Researcher: The target is the protein archease from a Chloroflexota bacterium.

Target sequence: MNAEFEIMEHTADVGIIAYGDNLSELFANAAKGLFSLIAELDNIEEGMFRDMEVTAPDRESLLVTWLNELIYLFDTENIIFRKFDIVQLDEKHLKARSYGRKVNATKHEIKTGVKAATYHMLEIKKTNGYQARVVFDI

Starting nanobody: EVQLVESGGGVVQPGGSLRLSCAASGFTISTYHMYWYRQAAGIERELIATIMRSGSPNYVDSVKGRFTISRDNSENTMYLQMNSLRAEDTGLYYCARFGTIGSTEGYWGQGTLVTVSS

Here is the predicted structure of the unmutated complex.
Amino acid sequence: MNAEFEIMEHTADVGIIAYGDNLSELFANAAKGLFSLIAELDNIEEGMFRDMEVTAPDRESLLVTWLNELIYLFDTENIIFRKFDIVQLDEKHLKARSYGRKVNATKHEIKTGVKAATYHMLEIKKTNGYQARVVFDI
Amino acid sequence: EVQLVESGGGVVQPGGSLRLSCAASGFTISTYHMYWYRQAAGIERELIATIMRSGSPNYVDSVKGRFTISRDNSENTMYLQMNSLRAEDTGLYYCARFGTIGSTEGYWGQGTLVTVSS
């Protein structure tokens, strides 16, 4: 069974390896991996959403920009996202609808503070499907 | 009109330091992710550092520990402090801004030349 993502231990920081049959799944699963580090997702309802659009000069930068926009929204709007519908994705442009719920401190378990997705050891490669390695600054 | 103007390039010996500036006009730099790229002769532009609109810096491995990206929001200017310069750091350095929610337009500066030679 193919996992959507795996948590990866790095010497000073934490990372993920995300998987997808195509780039849209890869980006969605990377976002799910990010939020699995931030919070316990099992009981997060999908009652709200944010429409998102990001651009970058290449797909590696696009992935990091995408994840950092999500971190920004968590930090500024207090939304835990758990489902990601990638509406449009090419090498330089992404449109998505991200679903989740505002943090409720009495109900939600926040785990790790994530400061940023980084370019350290960043890699997107295609083997059978796509995979991406992303290291986070905690 | 959006403009990005790099400055601070020059000739420096290996091990030396330079500080690059990217003066922005036509937009507020703290509302966008900002990027530094460089281009050596015969090579495509490569990303070297970014500062997220949150203020968080990120670096590629080849410059991490030697370069520091920062910004001064009151001056609407981004900086790249380059220490421990090596010959492979020689190239034309560009700052850039790309789109986020509701905008897809990218903007590049004209570049500032850095030459590391003995």

Modeller: Every structure and every effect on binding here is a computed prediction, not a measurement.

Researcher: Numbering sequentially along each chain, the first variant swaps the binder's threonine 50 to asparagine, in CDR2. What does that do to affinity?

Modeller: The starting design has no reliable docked position, so Thr50 has no contacts to assign. Predicted affinity stays about the same. The variant cannot be placed reliably either, and the starting design remains the parent sequence.

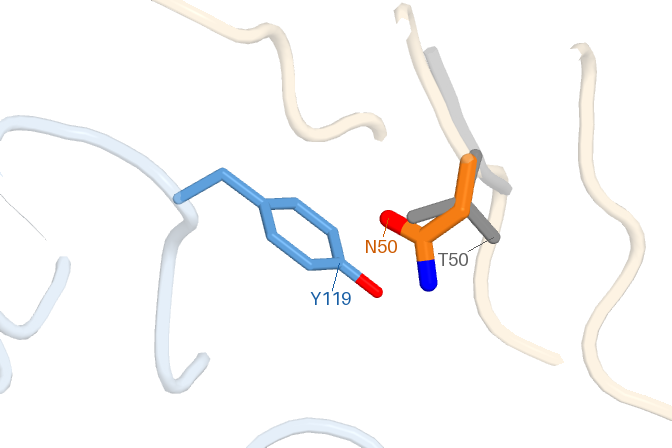
Threonine 50 to asparagine beside target Tyr119, with the old side chain gray, the new one orange and target residues blue. The close-ups each come from a single predicted structure, whose polar contacts are dashed; the description keeps to bonds found in a majority of the models.

Researcher: What is the consequence of glycine 99 to isoleucine, in CDR3?

Modeller: Gly99 likewise has no defined partner. The prediction is a decline. The binder's placement stays uncertain, so contacts cannot explain why.

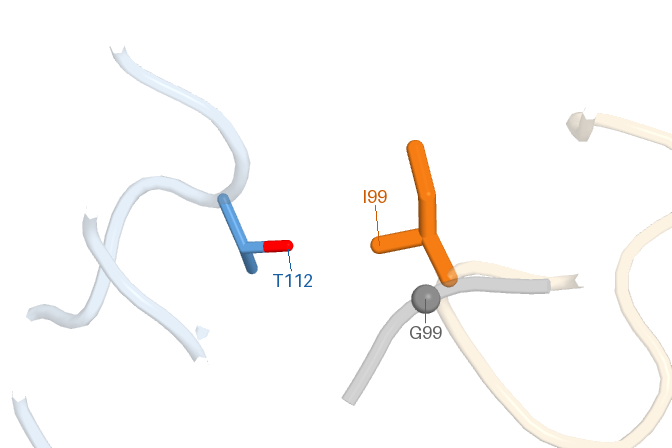
Glycine 99 to isoleucine near target Thr112, with the old binder laid onto the new pose.

Researcher: Does glycine 99 to tyrosine, from the same unplaced parent sequence, improve recognition?

Modeller: No, predicted recognition worsens. There is again no trustworthy interface to interpret, and glycine stays.

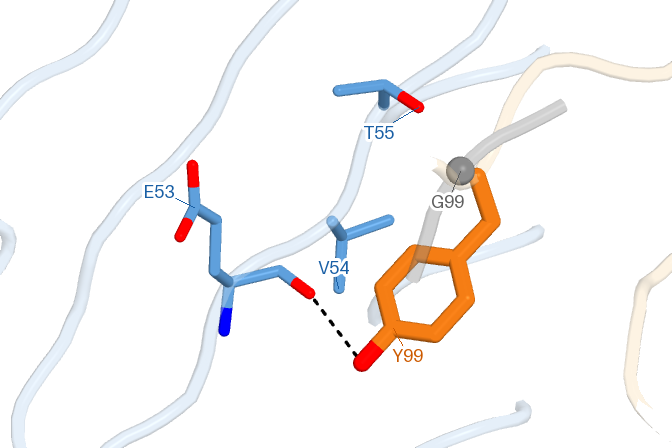
Glycine 99 to tyrosine, with target Glu53, Val54 and Thr55.

Researcher: Tyr35, in CDR1, also lacks assignable contacts. True or false: with tyrosine 35 to tryptophan, the binder no longer binds as well as the parent sequence.

Modeller: False; it is predicted to bind far better. The binder now takes a definite position, with Trp35 against target Ala56 and Pro57. The broad indole ring probably gives these small nonpolar loop residues a surface to rest on. This swap is carried forward.

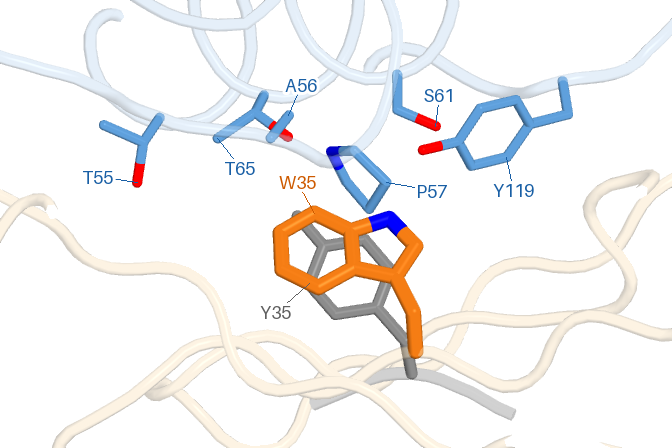
Tyrosine 35 to tryptophan, with target residues including Ala56, Pro57 and Ser61.

Researcher: Tell me what histidine 33 to tyrosine, also in CDR1, does to affinity.

Modeller: His33 lies against Thr65 and hydrogen-bonds to Glu69, both on a target helix. The swap raises predicted affinity. Tyr33 keeps those interactions and adds a hydrogen bond to the Glu69 backbone, while binder Met52 gains contact with target Asn68. The longer reach of the phenol hydroxyl may be what helps. Tyr33 joins Trp35 in the parent sequence.

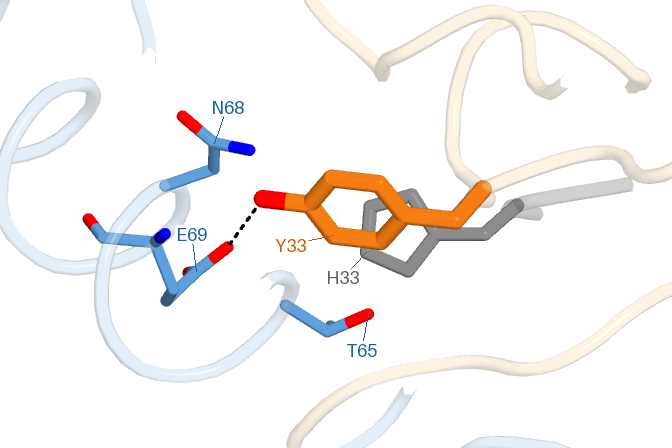
Histidine 33 to tyrosine, with target Thr65, Asn68 and Glu69.

Researcher: Give me a verdict on tryptophan 35 to serine.

Modeller: In this parent sequence, Trp35 touches target Ala56, Pro57 and Ser61. The computed verdict is decline. Serine finds no lasting partner, and binder Tyr37 loses its hydrogen bonds to target Asp58 and Ser61. Binder Thr50 and Asn58 gain contacts around target Thr118 and Tyr119, without making up the difference. Removing the large ring probably lets the binder shift away from the target's Pro57 loop. Tryptophan stays.

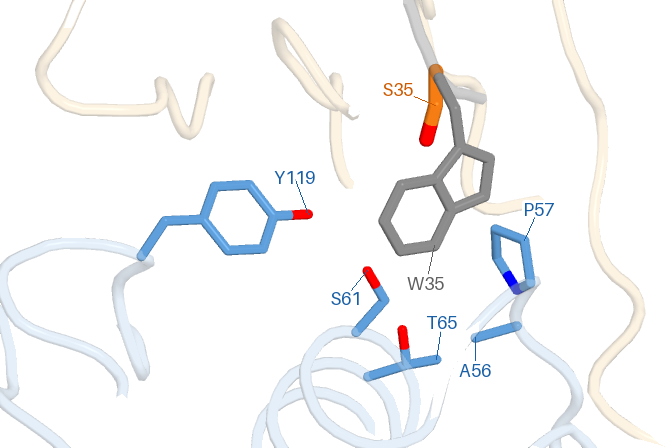
Tryptophan 35 to serine, with target residues including Ala56, Pro57 and Ser61.

Researcher: Does tyrosine 33 to phenylalanine confer improved recognition?

Modeller: Tyr33 rests on target Thr65 and hydrogen-bonds to the side chain and backbone of Glu69. With the swap, modelled recognition is far worse. Phenylalanine still meets Thr65, but the hydrogen bonds vanish, and binder Arg53 loses contact with target Tyr72. Since the side chains differ only by a hydroxyl, that group appears to be an important anchor.

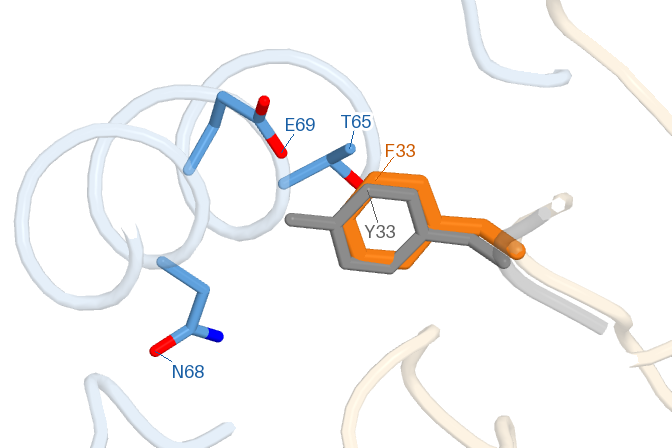
Tyrosine 33 to phenylalanine, with target Thr65, Asn68 and Glu69.

Researcher: True or false: arginine 53 to glutamate, in CDR2, leaves the binder weaker than the parent sequence.

Modeller: Binder Arg53 forms a salt bridge with target Glu69 and leans on Tyr72. True, the variant is predicted to bind less well. Those interactions give way to a negative charge close to Glu69, so attraction probably turns into repulsion. Arginine is retained.

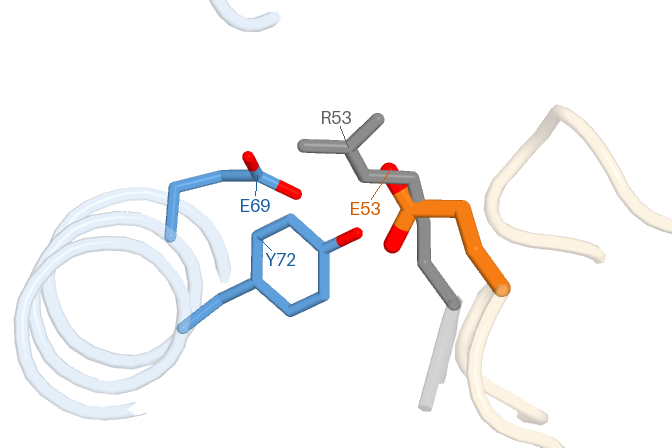
Arginine 53 to glutamate, with target Glu69 and Tyr72.

Researcher: The next variant combines methionine 52 to leucine and serine 56 to arginine in CDR2 with isoleucine 101 to phenylalanine in CDR3. What happens to affinity?

Modeller: Beforehand, binder Met52 touches target Asn68 and Ala116, and Ser56 has no consistent partner. Ile101 lies against the target's own Met52 and Glu53, bonding backbone to backbone with the latter. Together the swaps raise predicted affinity.

Leu52 keeps the Asn68 contact but not Ala116. Arg56 makes a salt bridge with target Asp137 and lies against Lys115, despite their like charges. Phe101 covers target Asp51 and Met52 and preserves the backbone bond, while binder Thr100 now reaches target Glu69. The salt bridge and the larger ring are plausible contributors, but no variant separates the swaps. All three enter the parent sequence.

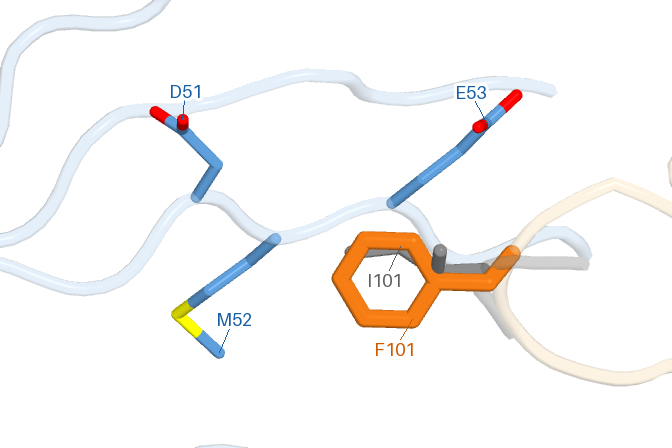
Isoleucine 101 to phenylalanine, with target Asp51, Met52 and Glu53.

Researcher: How would you sum up tyrosine 33 to leucine?

Modeller: Tyr33 still holds target Thr65 and Glu69. Decline is the prediction, and a large one. Leucine retains Thr65 but cannot hydrogen-bond to Glu69. Binder Tyr37 also loses its bonds to target Asp58 and Ser61, and binder Phe98 leaves target Ala56. Nonpolar bulk alone seems insufficient here, as with phenylalanine.

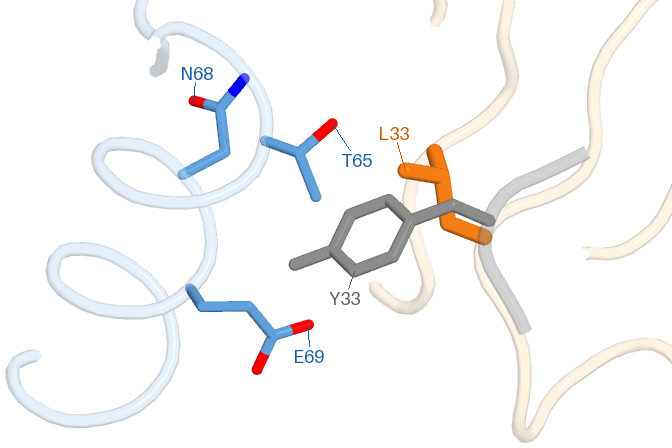
Tyrosine 33 to leucine, with target Thr65, Asn68 and Glu69.

Researcher: Starting from those same Thr65 and Glu69 contacts, does tyrosine 33 to serine improve recognition?

Modeller: No, computed recognition worsens, though less than with leucine. Serine only grazes target Glu69, suggesting that its hydroxyl sits on too short a side chain. Binder Trp35 loses target Ala56 and Pro57, and Tyr37 its bond to Asp58. Meanwhile binder Asn58 gains contacts with target Thr118 and Tyr119, and Phe101 with Leu73, which may cushion the loss.

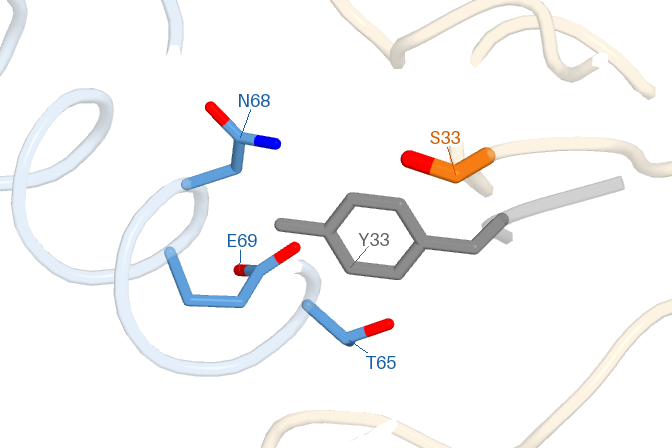
Tyrosine 33 to serine, with target Thr65, Asn68 and Glu69.

Researcher: True or false: with glycine 99 to glutamine, binding falls short of the parent sequence.

Modeller: Gly99 now uses its backbone to hydrogen-bond with the backbone and side chain of target Thr55. True, binding is expected to weaken. Glutamine keeps the same bonds, so the contacts do not explain it. With isoleucine and tyrosine also unfavorable earlier, the loop may need glycine's small size or flexibility.

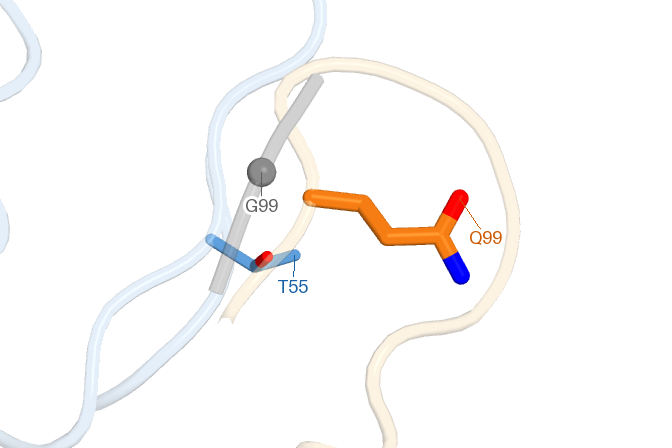
Glycine 99 to glutamine, with target Thr55.

Researcher: What does tyrosine 33 to lysine do to affinity?

Modeller: It replaces the ring on target Thr65 and the hydroxyl bonded to Glu69. Predicted affinity drops sharply, and the binder can no longer be placed with confidence. Lysine could in principle pair with glutamate, but a flexible charged chain apparently cannot stand in for a rigid ring presenting a hydroxyl. Tyrosine stays.

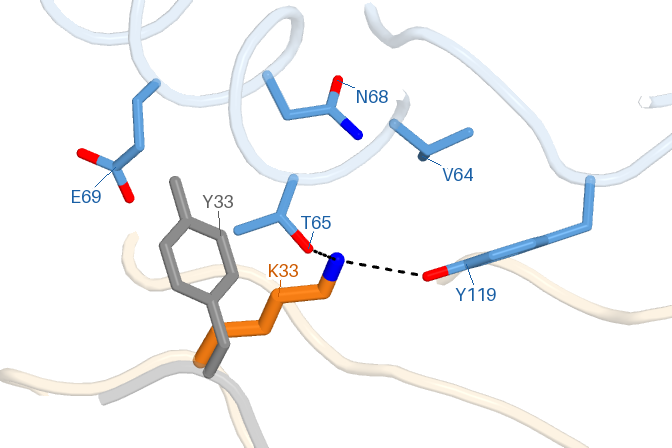
Tyrosine 33 to lysine, with target residues including Thr65, Asn68 and Glu69.

Researcher: Describe phenylalanine 98 to leucine, in CDR3.

Modeller: Phe98 spans target Thr55, Ala56 and Pro57. The modelled result is a decline, and a steep one. Leucine touches the same residues, but binder Trp35 loses target Ser61 and binder Thr100 loses Glu69, while binder Val60 picks up target Tyr119. The phenyl ring's shape may help seat the surrounding interface.

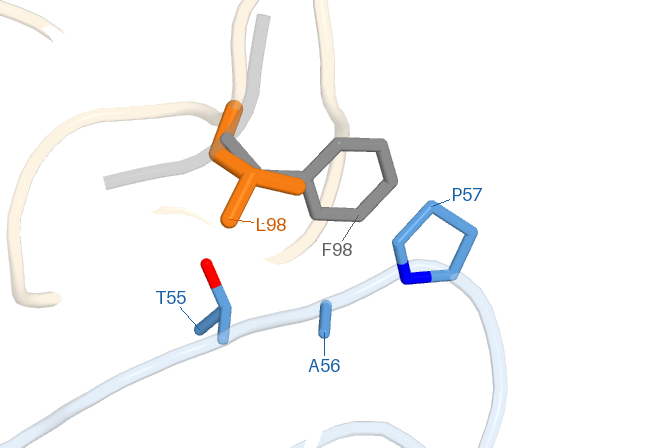
Phenylalanine 98 to leucine, with target Thr55, Ala56 and Pro57.

Researcher: Does phenylalanine 98 to valine, over that same target stretch, give better recognition?

Modeller: No, predicted recognition is much worse. Valine also reaches Thr55, Ala56 and Pro57, and binder Thr100 again parts from target Glu69. So small a change in contacts hardly accounts for the loss, though a smaller side chain presumably covers the patch less fully.

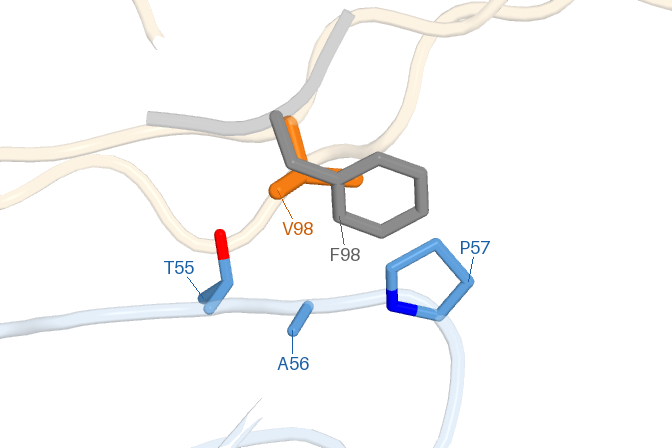
Phenylalanine 98 to valine, with target Thr55, Ala56 and Pro57.

Researcher: True or false: with phenylalanine 98 to histidine, the binder holds the target less well than the parent sequence.

Modeller: The starting point is again Phe98 across target Thr55, Ala56 and Pro57. True, predicted binding is far weaker. Histidine touches and hydrogen-bonds to Thr55 but leaves Ala56 and Pro57. Binder Gly99 loses its backbone pairing with Thr55, Trp35 loses target Ser61, and Thr100 loses target Glu69. New contacts from binder Tyr37, Asn58 and Phe101 do not compensate. A smaller, polar ring seems a poor match for this largely nonpolar patch, and phenylalanine stays.

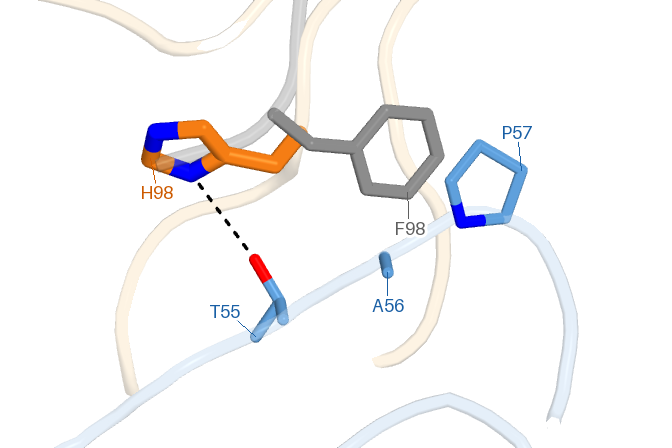
Phenylalanine 98 to histidine, with target Thr55, Ala56 and Pro57.

Researcher: Which design is best overall?

Modeller: The one carrying histidine 33 to tyrosine, tyrosine 35 to tryptophan, methionine 52 to leucine, serine 56 to arginine and isoleucine 101 to phenylalanine. It is predicted to bind far better than the start, with a confidently modelled interface.

Final sequence: EVQLVESGGGVVQPGGSLRLSCAASGFTISTYYMWWYRQAAGIERELIATILRSGRPNYVDSVKGRFTISRDNSENTMYLQMNSLRAEDTGLYYCARFGTFGSTEGYWGQGTLVTVSS

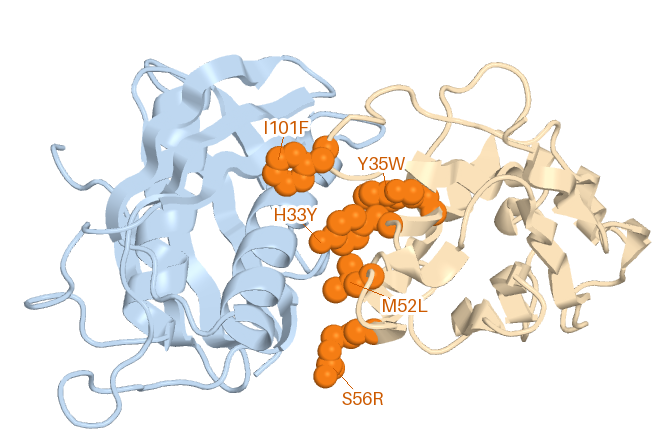
The whole final complex, with the target pale blue, the binder pale orange and side chains that differ from the start as orange spheres.

Researcher: What does this target want from a binder?

Modeller: The predictions favor large aromatic side chains around target Ala56 and Pro57, namely tryptophan at binder position 35 and phenylalanine at 98. Against the target helix, they favor tyrosine at 33, with its ring on Thr65 and its hydroxyl at Glu69, and arginine at 53 to pair with that glutamate. Glycine is preferred at 99, where the binder's backbone meets the target strand at Thr55.

Binder Leu52, Arg56 and Phe101 are favored as a group. The framework also takes part, with Tyr37 and Trp108 at target Pro57, Leu47 at Tyr119 and Asp61 at His120, although no variant tests those positions.

The predictions argue against shrinking position 35, removing the hydroxyl or ring at 33, putting a negative charge at 53, adding bulk at 99, or using a smaller aliphatic or polar residue at 98, even one that touches the same target residues.